Mutating a minibinder against an Acinetobacter DUF2528 family protein

Target, a DUF2528 family protein from Acinetobacter: MSIWWEIDIKTGIVDHDSISWINDNFEVTEDTVFDLSQDLLQINFKNQKIILDVGWYPDLDANGAFRTELIKDNDWENPIISVESKNIGSLKHDIGRAISDRIYE

Starting binder: NKLALLKALLLKRFRRRMFQLFKSGNADEDTIESNFQKHFIDLFKELGLSAEERKEKFEKILDSIPESVFESADAAVEFFEKTLQKYQ

Here is the predicted structure of the unmutated complex.
Amino acid sequence: MSIWWEIDIKTGIVDHDSISWINDNFEVTEDTVFDLSQDLLQINFKNQKIILDVGWYPDLDANGAFRTELIKDNDWENPIISVESKNIGSLKHDIGRAISDRIYE
Amino acid sequence: NKLALLKALLLKRFRRRMFQLFKSGNADEDTIESNFQKHFIDLFKELGLSAEERKEKFEKILDSIPESVFESADAAVEFFEKTLQKYQ
């Protein structure tokens, strides 16, 4: 399956999506950061017990970053992938790379 | 204080997440429990708990979850809020 950014999420089920409204021209500023939170995207790959989770950290801080994590077996303390990005293009890459690397076809 | 602000922020985030999960039909037990864990980790770190203490406390919270939590977003949010109030 694919999502609005043409990312193949394979067997993923989108549990939460507060980020698909963002276009490629979005810039994080002191004004726009209020639209970002630690709760932007969650995709569940139930067959592998993996969750892809995206949030902006620190919350409401324009100097923060998108954090893309893969969480296996609900072990939120020890993500198997944890990467950060500062813009939408890099975020799309991080999400796609995380899925390509760890999620079965 | 900072703890009270964190609790309010966590409640707001959790409420939004639960209503979306139930509305989308994705509110199974594992997903709900995973979101409890996600949201409590930040609280427990702010309280200064070690990784082992955070794991132990979360396991006790999971054991205490009433069945109603898995049946509606309102019940899940109510349990989350009551559980947050236990931490000073």

All structures and changes in binding described here come from computation, not measurement.

Round 1. The binder's E29, in helix 2, has no lasting contact with the target. What does reversing its charge with E29K do? Result: Predicted binding is about the same, so the starting design remains the parent sequence, the best so far. The lysine finds no steady partner either, which probably explains the indifference.

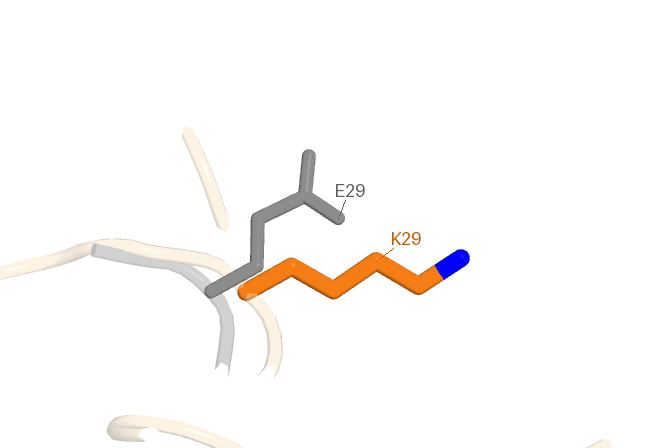
E29K, with no target residue near enough to draw; close-ups show old side chains in gray, new ones in orange and target residues in blue. Throughout, dashed lines are the polar contacts of just the one model drawn; only those that persist from model to model count as bonds in the text.

Round 2. In helix 1, R13 hydrogen-bonds to target Q38 and forms a salt bridge with target D59, while L21 touches target D15. In helix 3, R54 pairs with target E77. How does R13Y+L21G+R54M fare? Result: The variant is predicted to bind worse, cannot be placed reliably on the target, and is dropped. Removing two positive charges facing acidic residues may contribute, but no single mutation can be blamed.

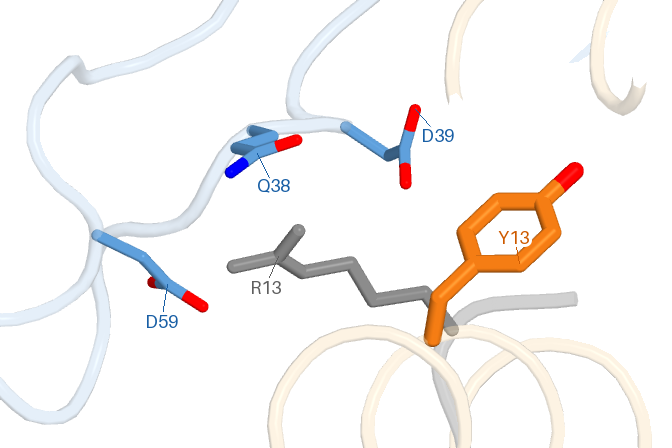
R13Y with target Q38, D39 and D59.

Round 3. The binder's L9 lies against target D59, Q20 hydrogen-bonds to target H16, and N35 to target Q42. What follows from L9Q+Q20E+N35Q? Result: Predicted affinity is higher, and this becomes the parent sequence. E20 and Q35 keep their hydrogen bonds, Q9 only grazes D59, and the binder's D30 gains a bond to target N74. A polar residue may suit the acidic D59 better than leucine does, though the three mutations share the credit.

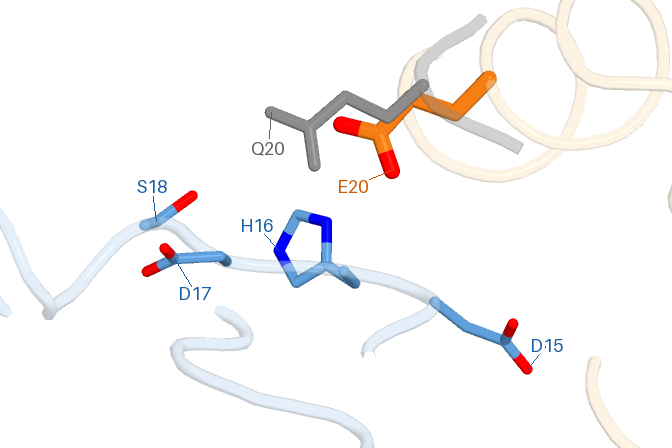
Q20E with target D15, H16, D17 and S18.

Round 4. R13 pairs with target D59, and Q35 bonds to target Q42. The binder's K38, in helix 2, forms salt bridges with target D39 and D53 and rests against target W76. What about R13Y+Q35G+K38Q? Result: Predicted affinity is essentially unchanged, and the parent sequence stays. G35 loses contact, but the new glutamine hydrogen-bonds to target Q42 and D53. Y13 lies along the target's S37 to D39 and bonds to D59, so gains may offset losses.

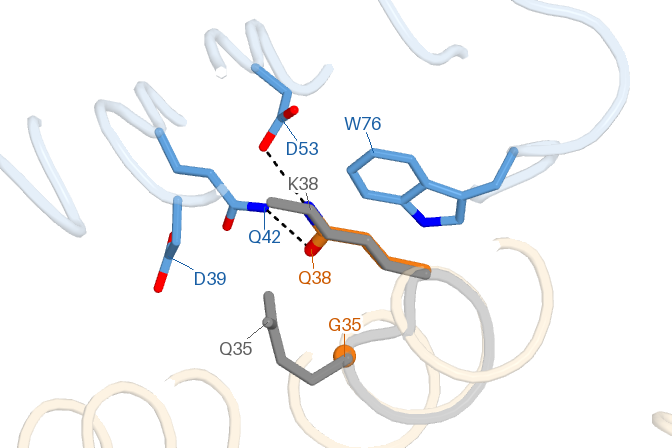
K38Q and Q35G with target D39, Q42, D53 and W76.

Round 5. Along helix 2, D30 bonds to target N74, Q37 touches target W76, and I41 touches both W76 and E77. Where does D30E+Q37E+I41P lead? Result: This is expected to be a weaker binder and is set aside. E30 loses its partner, E37 shifts to N74, and P41 reaches only E77. Lost contact with the tryptophan and a proline straining the helix are plausible causes, though neither is tested alone.

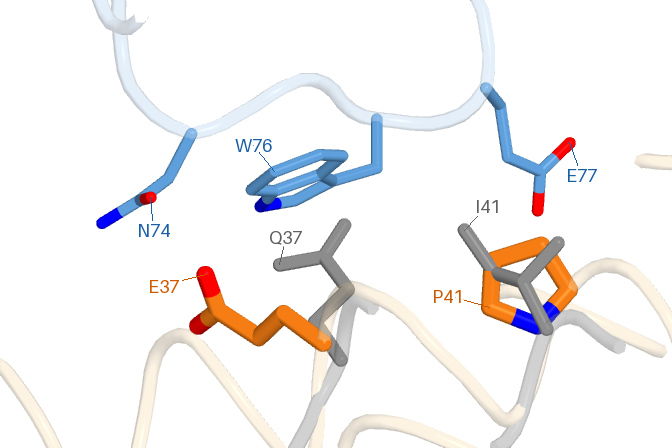
I41P and Q37E with target N74, W76 and E77.

Round 6. The binder's K38 bridges target D39 and D53 beside W76. What happens with K38E? Result: Predicted binding is far weaker, with no dependable docked arrangement, and the lysine stays. A carboxylate between two aspartates probably turns attraction into repulsion.

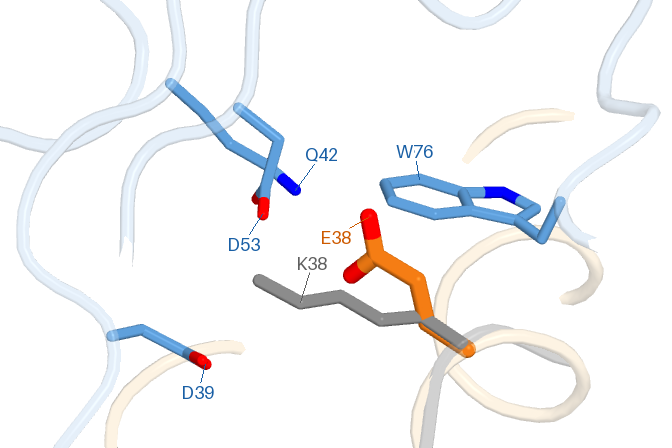
K38E laid onto the earlier design's pose, with target D39, Q42, D53 and W76.

Round 7. The binder's I41 sits against target W76 and E77. How does I41E compare? Result: It is inferior by the score, its position on the target is uncertain, and it is discarded. Glutamate likely makes a poor neighbor for the acidic E77 and offers the tryptophan less nonpolar surface.

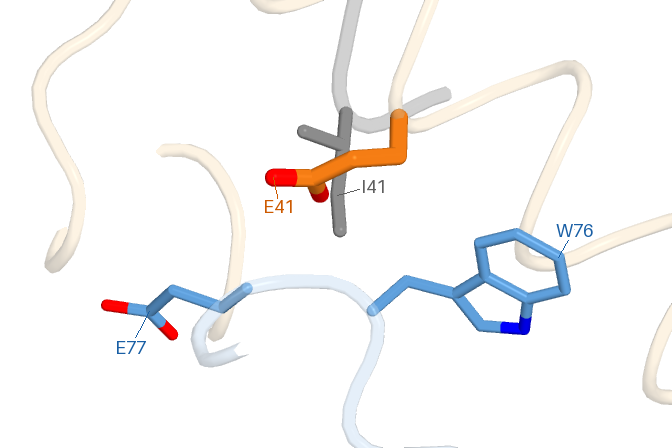
I41E with target W76 and E77.

Round 8. The binder's E20 touches and hydrogen-bonds to H16, on a target strand. What does E20M do? Result: Predicted affinity is lower, so glutamate is retained. Methionine holds no steady contact, and a new salt bridge from R17 to target D39 does not compensate. The histidine appears to favor a good hydrogen-bond acceptor.

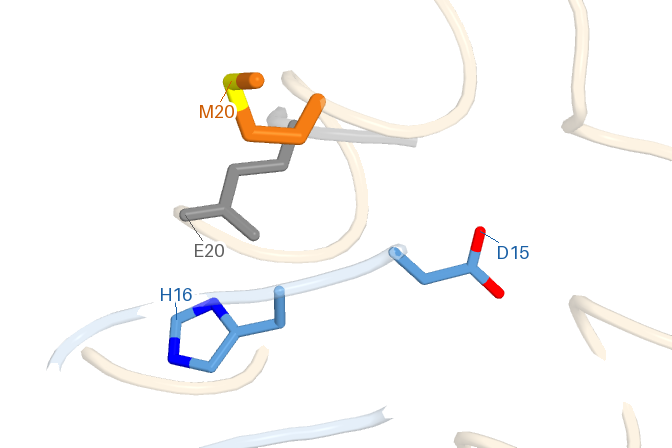
E20M with target D15 and H16.

Round 9. R13 touches target Q38 and forms a salt bridge with target D59. What comes of the shorter, neutral R13N? Result: The variant is predicted to bind better and becomes the parent sequence. N13 hydrogen-bonds to D59, and R17 now touches target D39. Yet binder D28, D30 and I41 lose their links to target K46, N74 and W76, respectively. The contacts do not explain the gain, but a positive charge seems unnecessary here.

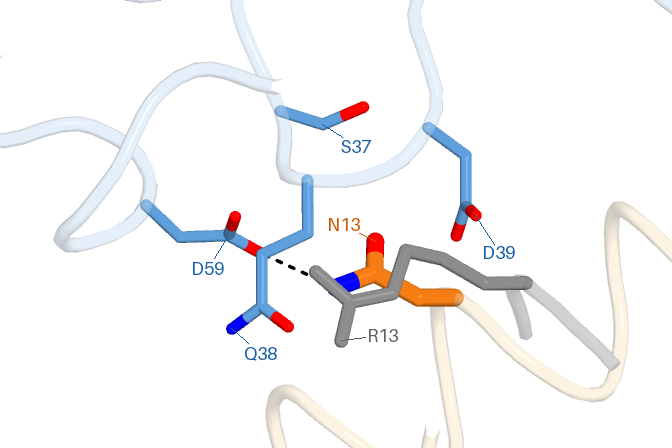
R13N with target S37, Q38, D39 and D59.

Round 10. I41 now touches only target E77. What is the effect of a larger, aromatic side chain, I41F? Result: Predicted binding is much weaker, and isoleucine stays. F41 still touches E77, and the binder's D42 reaches target Q38 and Y57, but N13 and R17 lose their hydrogen bonds to target D59 and Q42. The ring may shift the binder enough to disturb helix 1.

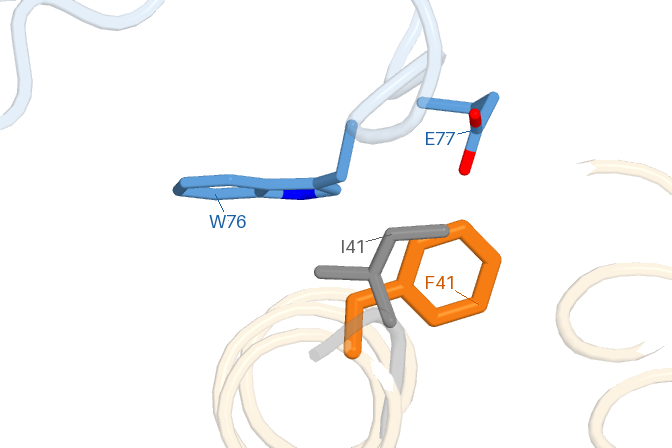
I41F with target W76 and E77.

Round 11. The binder's K38 bonds to the backbone of target Q38, pairs with target D39 and D53, and touches W76. How does K38Q fare alone? Result: It is predicted to bind far worse, has no trustworthy placement, and is rejected. Losing the charge beside two aspartates is the likely cost. The same mutation is tolerated in round 4, so its accompanying mutations or the different parent sequence apparently matter.

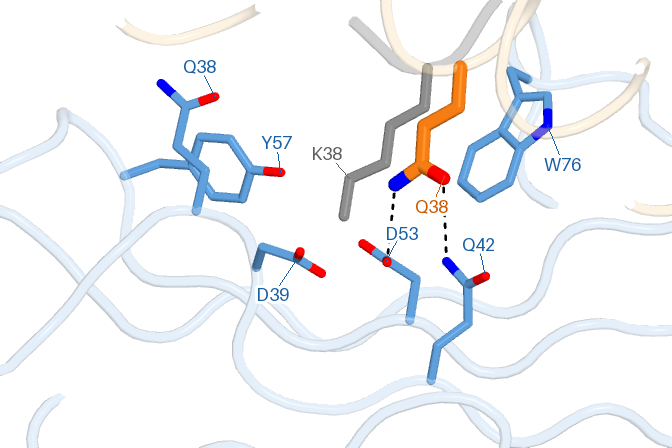
K38Q with target Q38, D39, Q42, D53, Y57 and W76.

Round 12. R17, in helix 1, touches target H16 and D39 and hydrogen-bonds to target Q42. What does R17Y bring? Result: A weaker binder is expected, so arginine remains. Tyrosine keeps the H16 contact and the Q42 bond but no longer reaches D39. Although some contacts return elsewhere, a positive charge near that aspartate may be worth more.

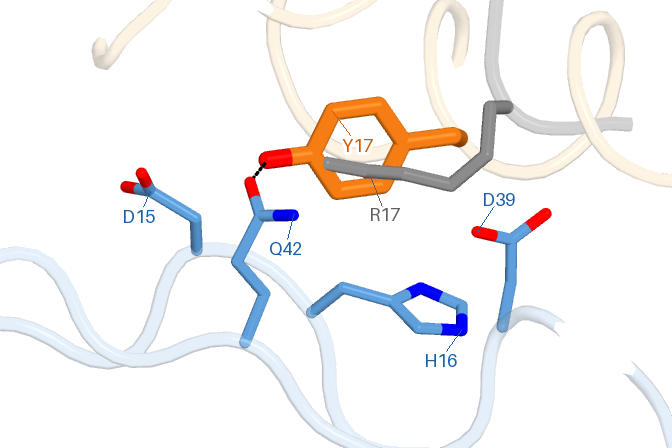
R17Y with target D15, H16, D39 and Q42.

Round 13. The binder's E20 still bonds to and touches target H16. What if its charge is reversed by E20K? Result: Predicted affinity falls, and the mutation is dropped. Lysine bonds to the backbone of target D15 instead, while N13 and H39 lose bonds to target D59 and D39. As with methionine, giving up the histidine probably contributes.

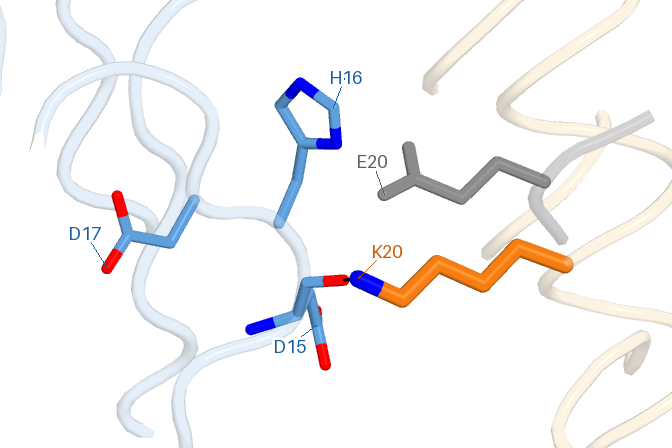
E20K with target D15, H16 and D17.

Round 14. The binder's H39, in helix 2, hydrogen-bonds to D39 in a target loop. How does H39F change things? Result: Predicted binding is far stronger, making this the parent sequence. F39 lies against target Q38 and D39. Binder L10 now touches that glutamine, N13 switches its hydrogen bond to it from D59, and R16 bonds to target H16. A snug nonpolar fit against this loop seems more valuable than the histidine's bond.

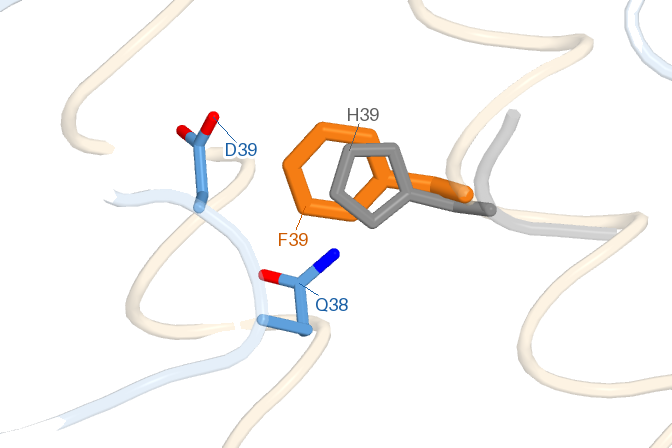
H39F with target Q38 and D39.

Round 15. The binder's E67, in helix 4, has no lasting target contact. What does E67S do? Result: The variant is superior by the score and is carried forward. S67 also stays clear of the target, while L5 gains contact with target L60, Q9 with the backbone of target L36, and S34 with target N74. Any effect is presumably indirect, perhaps from less negative charge near an acidic target.

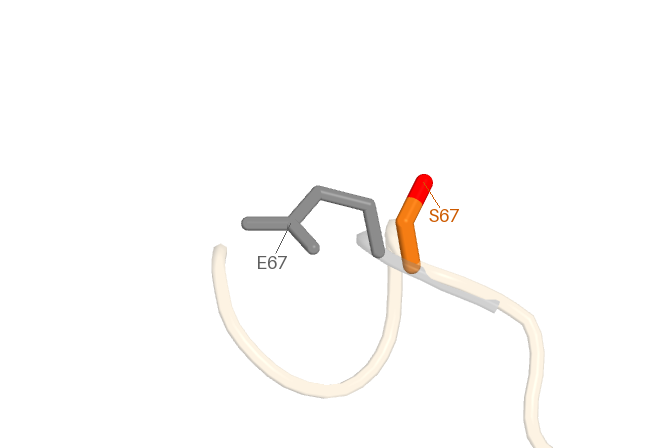
E67S, with no target residue near enough to draw.

Round 16. The binder's K38 bonds to the backbone of target Q38, touches D39 and W76, and forms a salt bridge with D53. What about K38N? Result: Predicted affinity is much lower, no convincing complex emerges, and lysine is kept. Asparagine probably lacks both the reach and the charge to engage D53.

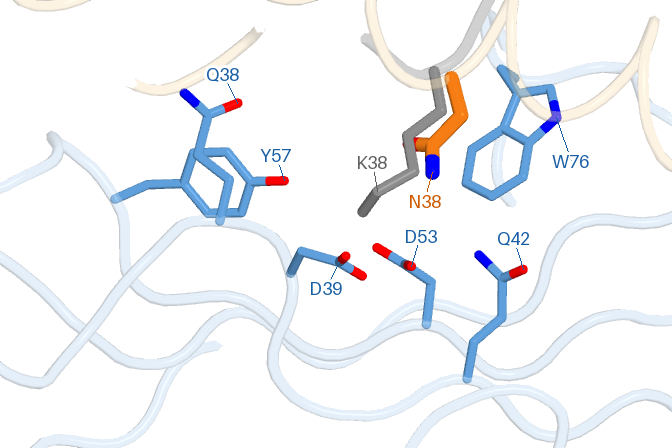
K38N with target Q38, D39, Q42, D53, Y57 and W76.

The best design, from round 15, carries L9Q+R13N+Q20E+N35Q+H39F+E67S and is predicted to bind far better than the start: NKLALLKAQLLKNFRRRMFELFKSGNADEDTIESQFQKFFIDLFKELGLSAEERKEKFEKILDSIPSSVFESADAAVEFFEKTLQKYQ

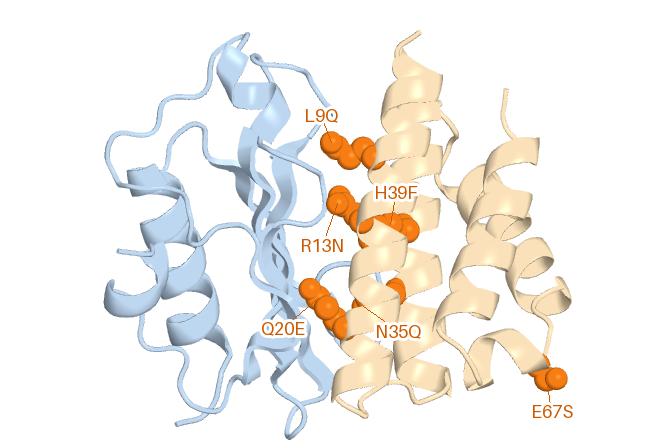
The final complex, with the target in pale blue, the binder in pale orange and side chains that differ from the start as orange spheres.

What does this target want from a binder? The predictions favor a long, positive side chain at binder position 38, reaching target D53 between D39 and W76; every lone replacement of that lysine costs heavily. They also favor phenylalanine at 39 against target Q38 and D39, and a medium-sized hydrophobic residue at 41 beside target W76 and E77. Binder S34 and Q37 add hydrogen bonds around that tryptophan, and R54 pairs with E77.

On helix 1, the predictions prefer asparagine to arginine at 13, arginine at 17 near target D39 and Q42, and a hydrogen-bond acceptor at 20 for target H16. Away from the interface, they prefer serine to glutamate at 67. They weigh against acidic residues at 38 or 41, a bulky ring at 41, tyrosine at 17, and replacements at 20 that abandon the histidine.